The target is an immunity protein 63 domain-containing protein from Gammaproteobacteria.

Target sequence: MTPTRNVKLIEIKDLDNLPQGVEYLVTTEDKLNYPGRYCSFYKQGSFLTIVKHSKVKFKDEPEYISLRQFDAPLEVLPWFVDKFDFFLKLPSEGGLPAGKIATDKELVGGEFILLIRAMDAGNARREGGYCIENLSGYKYERARNGKQSILISDSYMFHGGFLDTWKMLAKKYENGTL

Starting binder sequence: GVTIDDIVAVRNKYPEEALAVDPVYVFTNYYYRVKEALEATGGKLTREDLIAIMKKVIEEARQ

Predicted starting complex, target first:
């Protein structure tokens, strides 16, 4: 049974007016695939919050900002770096067993998290990517139990600065300066 | 130098070969090594260099 998150986190609904208790960290842009689509990183208490956001314009409607939030305990920062190293190794060297595309779920700061190598990131380049799933999370617009996930394409991860940004934040967490 | 389209095009030439051995290892190492090589050369890779990296990674996974 997957534990349900029992801590109520703040849903960020206005990027220009952050609620008390939410600290802005950094923003990355998926410039190589989707200029104007961003991931902004925040800290709230012992949690990392990532908001994927972009401006959206439908015909004959006002422009609005699309927001999608991912939360995980701050411990996810060094955890992801460790799991990425795990994907770099052959099975014989202690890497992911052949035939698997995901880590086992683990308790990371009290929440169940896993990393998945996605074979299709759904972008126009038809590349793969990486998906972090938090099985203890839920969707904010529907207050119910569920999972949260964030999918980052290969080009965004490796050439768009997402991995470098994540590693920088992980180092700050480990050094106590986050 | 090579573009992101070149990097992805080379990745997309070998999906069946990667799937046959270990796609997680192959694609993770391909992208990671291309990133490292671009940083080390100041962006001076060729498409032939990309193909060489991909073939090496596939061969590693076969062993």
């Amino acid at each position: 049974m997957t534990p349900t998150r029992n801590v109520k986190l703040i849903e960020i609904k206005d990027l220009d007016n952050l609620p008390q208790g939410v600290e802005y960290l950094v923003t990355t842009e998926d410039k190589l695939n989707y200029p104007g689509r961003y991931c902004s990183f925040y800290k709230q208490g012992s949690f990392l919050t990532i908001v994927k956001h972009s401006k959206v314009k439908f015909k004959d409607e006002p422009e609005y900002i699309s927001l999608r939030q991912f939360d995980a305990p701050l411990e996810v920062l060094p955890w992801f770096v460790d799991k990425f190293d795990f994907f770099l190794k052959l099975p014989s060297e202690g890497g992911l067993p052949a035939g698997k595309i995901a880590t086992d779920k683990e308790l990371v700061g009290g929440e169940f998290i896993l990393l998945i190598r996605a074979m299709d990131a759904g972008n126009a380049r038809r590349e793969g990517g990486y998906c972090i799933e938090n099985l203890s999370g839920y969707k904010y617009e529907r207050a119910r139990n569920g999972k949260q996930s964030i999918l980052i394409s290969d080009s965004y991860m490796f050439h768009g600065g997402f991995l470098d940004t994540w590693k920088m934040l992980a180092k700050k967490y480990e050094n106590g300066t986050l | 130098g090579v573009t992101i389209d070149d990097i992805v095009a080379v990745r997309n030439k070998y999906p069946e070969e990667a799937l046959a051995v270990d796609p997680v290892y192959v694609f993770t190492n391909y992208y990671y090594r291309v990133k490292e090589a671009l940083e080390a050369t100041g962006g001076k890779l060729t498409r032939e260099d990309l193909i060489a990296i991909m073939k090496k990674v596939i061969e590693e996974a076969r062993q």

All structures and binding effects here are computed predictions that have not been tested by experiment.

## Mutant 1

Q: What happens when the starting binder changes Asp22 to Asn and Ile58 to Leu?

A: It is predicted to bind much more tightly and becomes the template for further mutations. In the binder's loop, Asp22 only grazes target Pro91 and Ala98, whereas Asn22 rests against Ala98. Binder position 58, in helix 3, makes no lasting target contact either way. These small differences do not explain so large a gain.

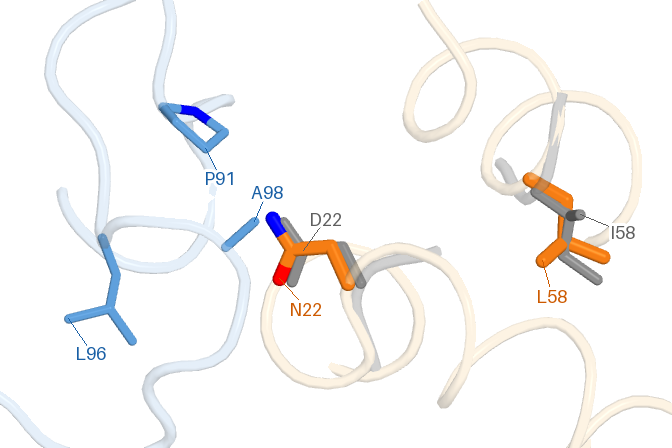
Asp22 to Asn and Ile58 to Leu, with old side chains in gray, new ones in orange, and target Pro91, Leu96 and Ala98 in blue. The close-ups each come from a single predicted structure, whose polar contacts are dashed; a bond that most other predictions lack is treated as absent in the text.

## Mutant 2

Q: How do Tyr25 to Phe and Phe27 to Lys, both in binder helix 2, affect binding?

A: Predicted binding is much weaker, so the template stays. Phe25 keeps the tyrosine's contacts with target Leu88, Lys89 and Leu90. Lys27 replaces a ring lying against target Arg117 with a like charge. Losing that ring and adding repulsion may hurt, though the missing tyrosine hydroxyl could also matter.

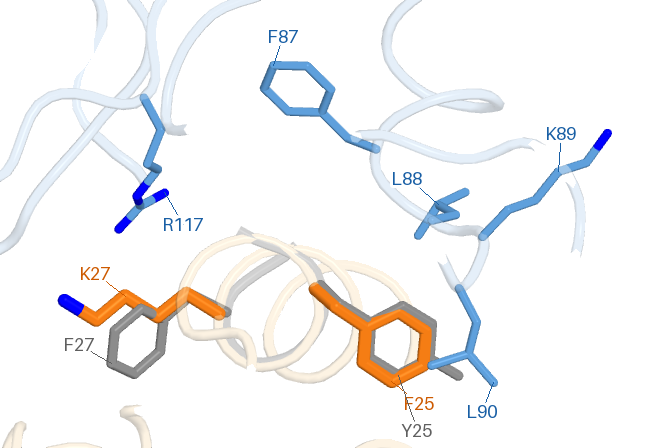
Tyr25 to Phe and Phe27 to Lys, with target Leu88, Lys89, Leu90 and Arg117.

## Mutant 3

Q: What follows from Asn22 to Phe in the binder's loop and Thr28 to Tyr in helix 2?

A: This mutant is predicted to bind far more weakly and is dropped. The template's Thr28 nestles against target Phe87, Leu88 and Tyr130, hydrogen bonding to Tyr130, while Asn22 meets target Ala98. Tyrosine may be too large for the threonine's place, but the mutant cannot be positioned reliably, so its contacts are unknown.

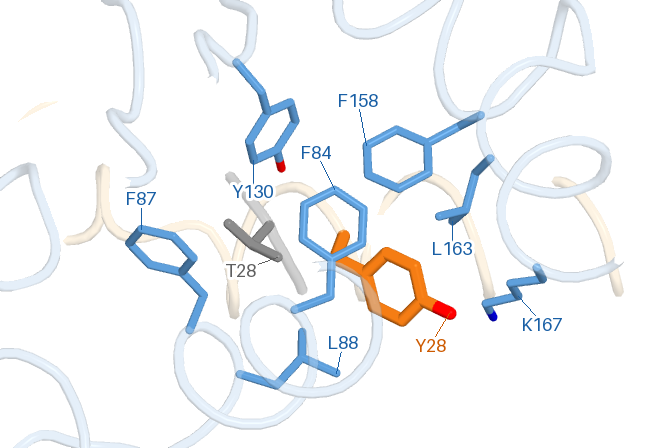
Thr28 to Tyr, with target Phe84, Phe87, Leu88 and Tyr130.

## Mutant 4

Q: What if binder helix 2 takes Tyr31 to Ile and Lys35 to Leu?

A: Much weaker binding is predicted, and the template is kept. Tyr31 normally lies against target Asp154 and Phe158, while Lys35 touches Phe158 and forms a salt bridge with target Asp164. The mutant's placement is uncertain, but losing an aromatic ring and a charge pair is a plausible cause.

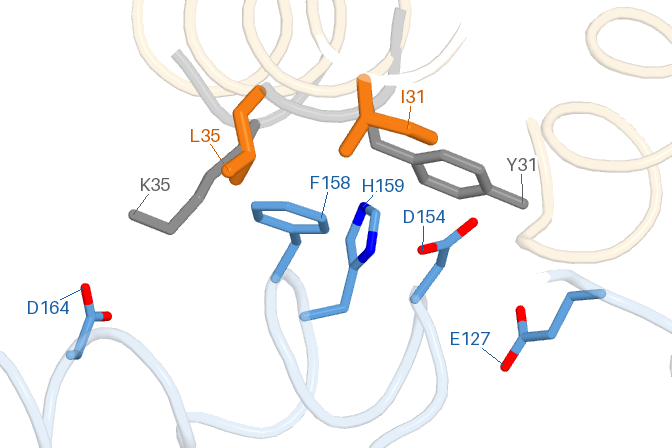
Tyr31 to Ile and Lys35 to Leu, with target Asp154, Phe158 and Asp164.

## Mutant 5

Q: How does the binder respond to Asp5 to Glu and Lys55 to Glu?

A: It is predicted to bind about as tightly as the template, which stays. In helix 1, Glu5 preserves the aspartate's salt bridge with target Arg125, suggesting that either acid can serve. Position 55, in helix 3, has no stable target contact with either charge.

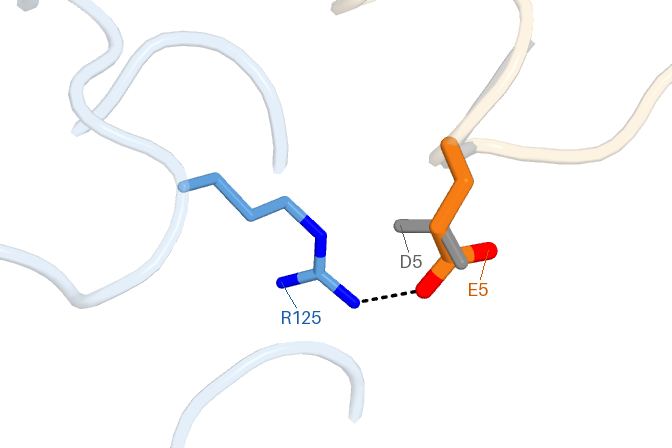
Asp5 to Glu, with target Arg125.

## Mutant 6

Q: What do Phe27 to Gln, Lys35 to Trp and Glu60 to Leu do to the binder?

A: Together they greatly weaken predicted binding and are discarded. Gln27 stays against target Arg117 and adds a hydrogen bond. Trp35 touches target Phe158 and Asp164 and hydrogen bonds to the Phe158 backbone, but the salt bridge is gone. Binder position 60, in helix 3, only brushes target Leu90 before and after. The new bonds apparently do not make up for the lost phenyl ring and charge pair.

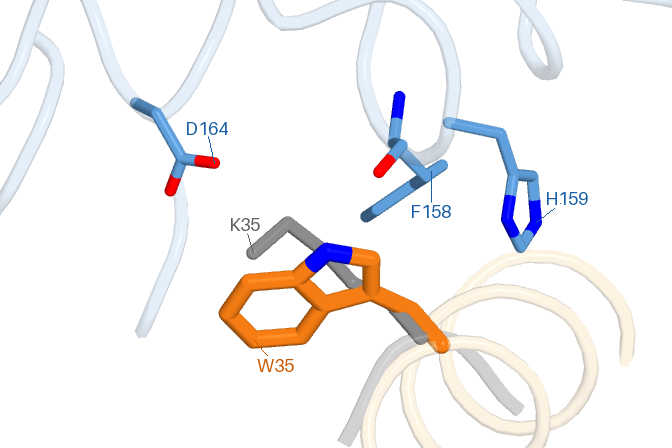
Lys35 to Trp, with target Phe158, His159 and Asp164.

## Mutant 7

Q: How does the binder fare with Asn22 to Trp, Tyr25 to Trp and Tyr31 to Ile?

A: It is predicted to bind much more weakly, so none is kept. All three positions retain their target partners, and Trp25 adds a hydrogen bond to the backbone of target Leu88. However, binder Pro23 loses target Met119, and binder Thr28 no longer sits snugly against target Tyr130. The altered shapes may shift helix 2.

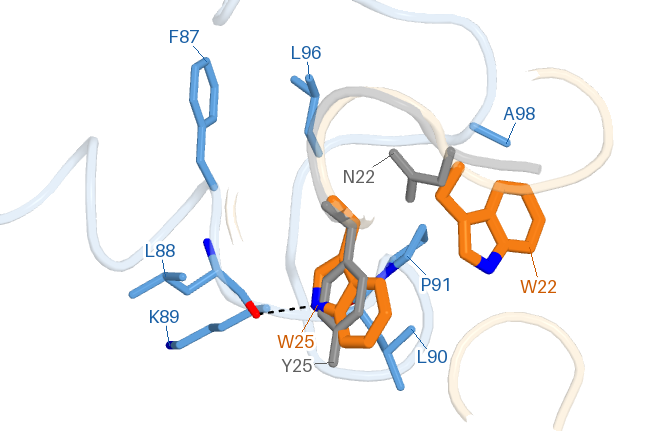
Tyr25 to Trp and Asn22 to Trp, with target Leu88, Lys89, Leu90 and Ala98.

## Mutant 8

Q: What is the effect of Asp5 to Leu, Arg11 to Met and Tyr25 to His in the binder?

A: Predicted binding weakens greatly, and the template stands. Leu5 touches target Arg125 without the salt bridge, Met11 removes a positive charge near target Arg117, and His25 adds hydrogen bonds to the backbone of target Phe87, Leu88 and Lys89. Binder Val8, Pro23 and Thr28 lose close contact with target Arg125, Met119 and Tyr130, respectively. The losses seem to outweigh the gains.

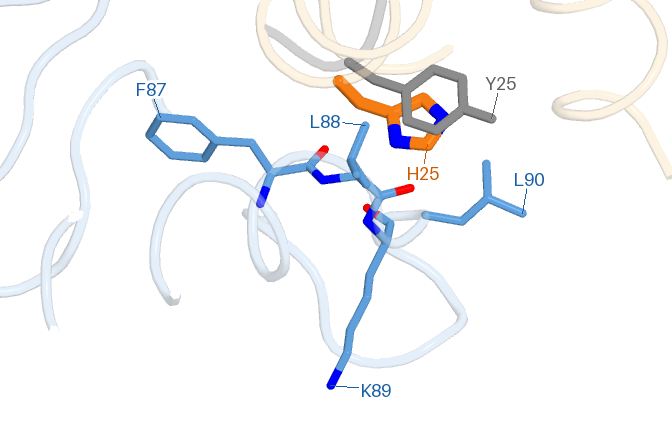
Tyr25 to His, with target Phe87, Leu88, Lys89 and Leu90.

## Mutant 9

Q: What happens when the binder pairs Asp5 to Glu with Leu38 to Met?

A: Predicted binding is essentially unchanged, and neither mutation is carried forward. Glu5 again holds the salt bridge with target Arg125. In binder helix 2, Leu38 only skims target His159 and Met38 has no persistent contact, so little changes at the interface.

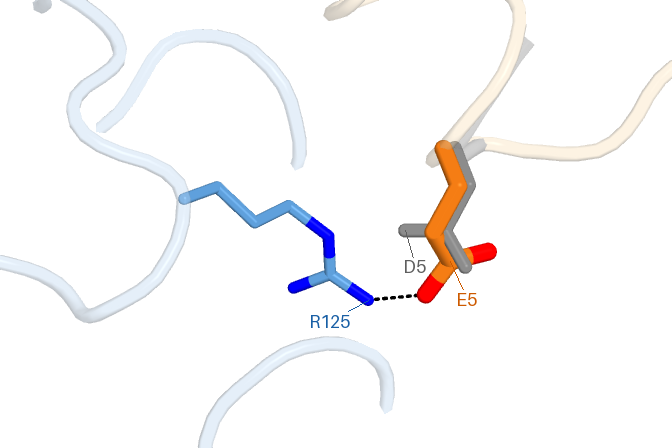
Asp5 to Glu, with target Arg125.

## Mutant 10

Q: How do the binder mutations Ile4 to Ala and Val24 to Ala play out?

A: The mutant is predicted to bind far more weakly and is set aside. Ile4, in helix 1, reaches target Leu32, Arg125 and His159, whereas Ala4 scarcely reaches Arg125. Val24, in helix 2, fits among target Phe87, Leu96, Ile101 and Arg117, of which Ala24 keeps only Arg117. Alanine probably leaves hydrophobic surface uncovered at both sites.

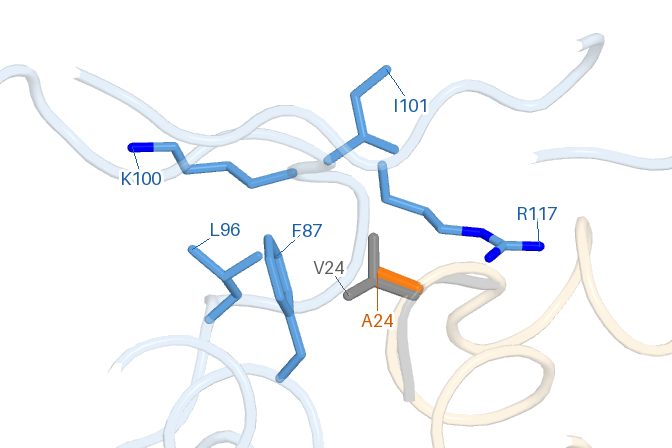
Val24 to Ala, with target Phe87, Leu96, Ile101 and Arg117.

## Mutant 11

Q: What comes of Val8 to Ile and Tyr32 to His in the binder?

A: The mutant is predicted to bind about as well as the template, which is retained. In helix 1, Ile8 meets target Arg125 as valine does, while binder Ile4 trades Arg125 for target Ser155. In helix 2, His32 keeps target Leu88 but loses Phe158, so a smaller ring appears tolerable in this pairing.

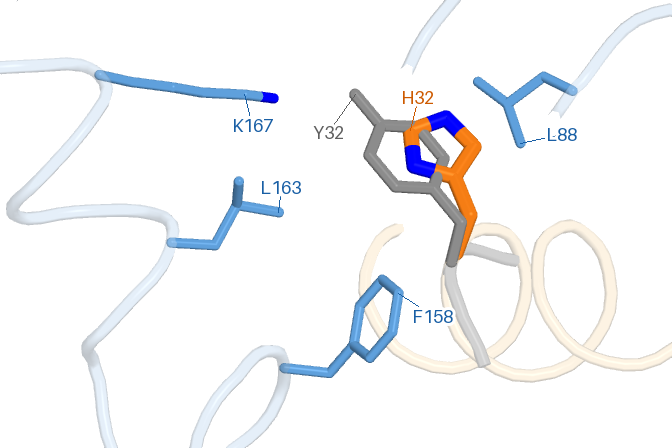
Tyr32 to His, with target Leu88, Phe158, Leu163 and Lys167.

## Mutant 12

Q: What if the binder carries Asn22 to Thr and Asn29 to Phe?

A: It is predicted to bind much more weakly, and both mutations are dropped. The template's Asn22 touches target Ala98, and Asn29, in helix 2, hydrogen bonds to the backbone of target Leu88. A phenylalanine side chain cannot make that bond, which may matter, but the modelled complex is too uncertain to show new contacts.

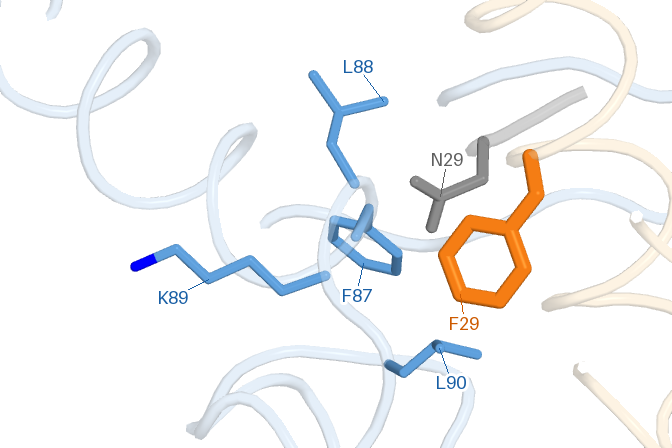
Asn29 to Phe, with target Phe87, Leu88, Lys89 and Leu90.

## Mutant 13

Q: How do Val21 to Ile, Glu36 to Leu and Leu38 to Met affect the binder?

A: It is predicted to bind more tightly, and all three enter the template. Before and after, binder position 21 in helix 1 grazes target Ala98. In helix 2, position 38 grazes target His159 and position 36 has no lasting contact. The contacts do not explain the gain.

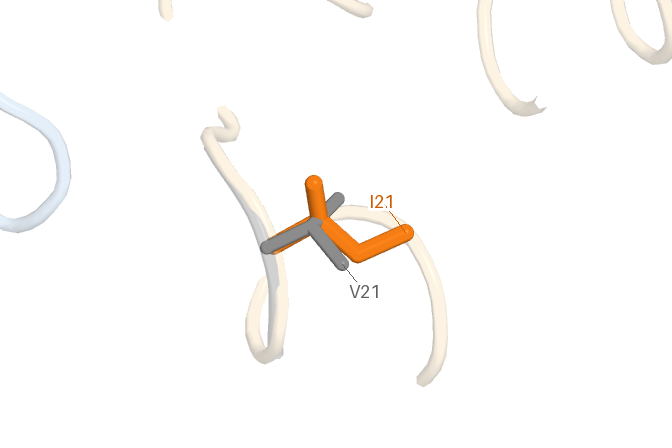
Val21 to Ile, with no target residue near enough to be drawn.

## Mutant 14

Q: What do Val24 to Gln and Tyr32 to Val do in the new template?

A: They make predicted binding much weaker and are not kept. Gln24 loses target Ile101 and brings a polar amide into a largely hydrophobic site. In this template, Tyr32 touches target Phe84, Leu88, Phe158 and Leu163 and hydrogen bonds to Lys167, while Val32 retains only Phe158. Either mutation could account for the decline.

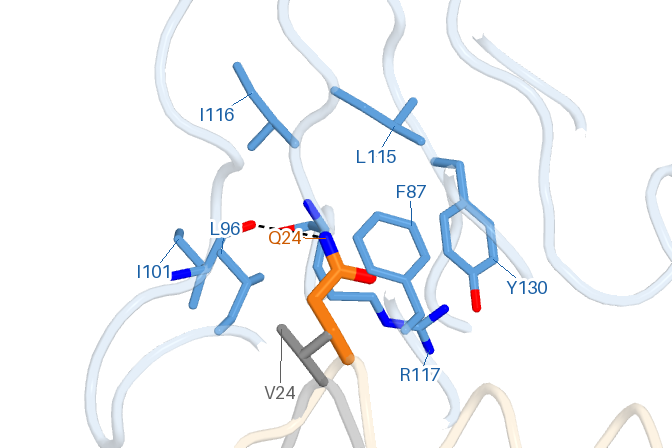
Val24 to Gln, with target Phe87, Leu96, Ile101 and Arg117.

## Mutant 15

Q: What results from Arg11 to Gly and Pro15 to Leu in binder helix 1?

A: Tighter binding is predicted, and this mutant becomes the template. Neither new residue contacts the target consistently, but the like charge near target Arg117 disappears and binder Leu19 now meets target Met119. Replacing proline may let the helix settle differently. Reduced repulsion may also help, although removing the same charge does not rescue mutant 8.

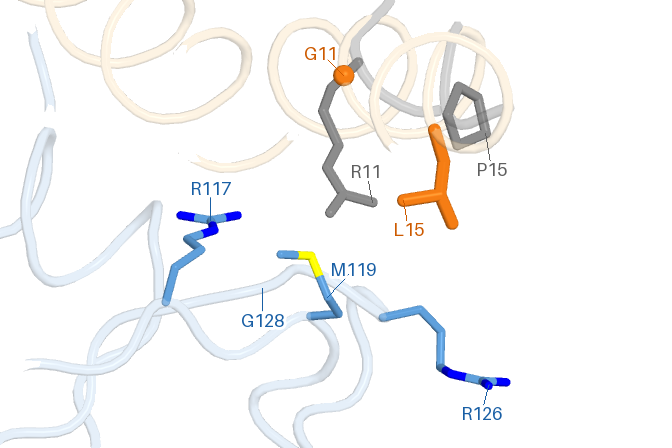
Arg11 to Gly and Pro15 to Leu, with target Arg117, Met119 and Arg126.

## Mutant 16

Q: What happens when Ile21 to Val and Asn22 to Asp restore two starting binder residues?

A: Predicted binding stays about the same, so the template is unchanged. Val21 still brushes target Ala98, Asp22 rests against it as asparagine does, and binder Asn12 gains a hydrogen bond to the backbone of target Arg125. This cautions against crediting Asn22 alone for mutant 1.

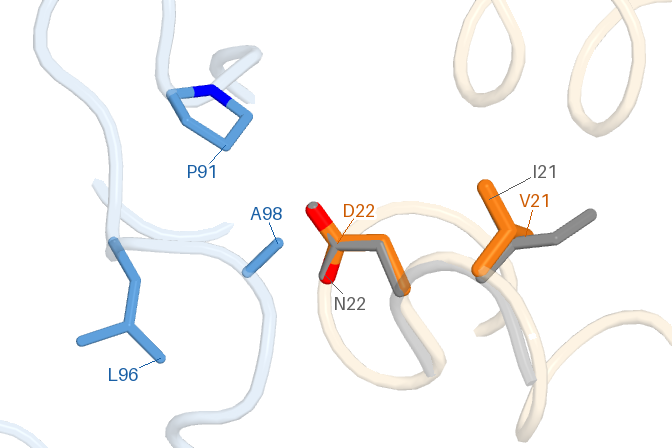
Asn22 to Asp and Ile21 to Val, with target Pro91, Leu96 and Ala98.

## The resulting design

The best design is mutant 15, which is predicted to bind much more tightly than the starting binder. It carries Arg11 to Gly, Pro15 to Leu, Val21 to Ile, Asp22 to Asn, Glu36 to Leu, Leu38 to Met and Ile58 to Leu.

Final binder sequence: GVTIDDIVAVGNKYLEEALAINPVYVFTNYYYRVKLAMEATGGKLTREDLIAIMKKVLEEARQ

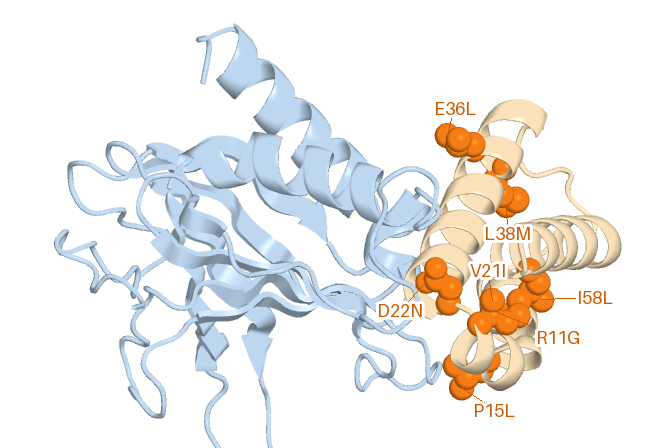
The final complex, with the target in pale blue, the binder in pale orange and side chains that differ from the start as orange spheres.

## What this target wants

Because every mutant combines mutations, the preferences at single positions are inferences. Binder helix 2 carries most of the interface. The predictions favor a compact hydrophobic Val24 against target Phe87, Leu96 and Ile101, and small hydrogen-bonding residues at Thr28 and Asn29, facing target Tyr130 and the Leu88 backbone. They also favor the binder's aromatic Tyr25, Phe27 and Tyr31, a ring at position 32, and a positive Lys35 opposite target Asp164.

In binder helix 1, the predictions favor a sizeable hydrophobic residue at position 4 and either acid at position 5, beside target Arg125. They disfavor positive charge near target Arg117, alanine in place of the binder's hydrophobic anchors, a polar residue at binder position 24, and bulky rings at 28 or 29. Extra hydrogen bonds do not ensure tighter predicted binding. Every predicted gain comes from mutations at the edge of the interface or away from it, with the central residues left intact.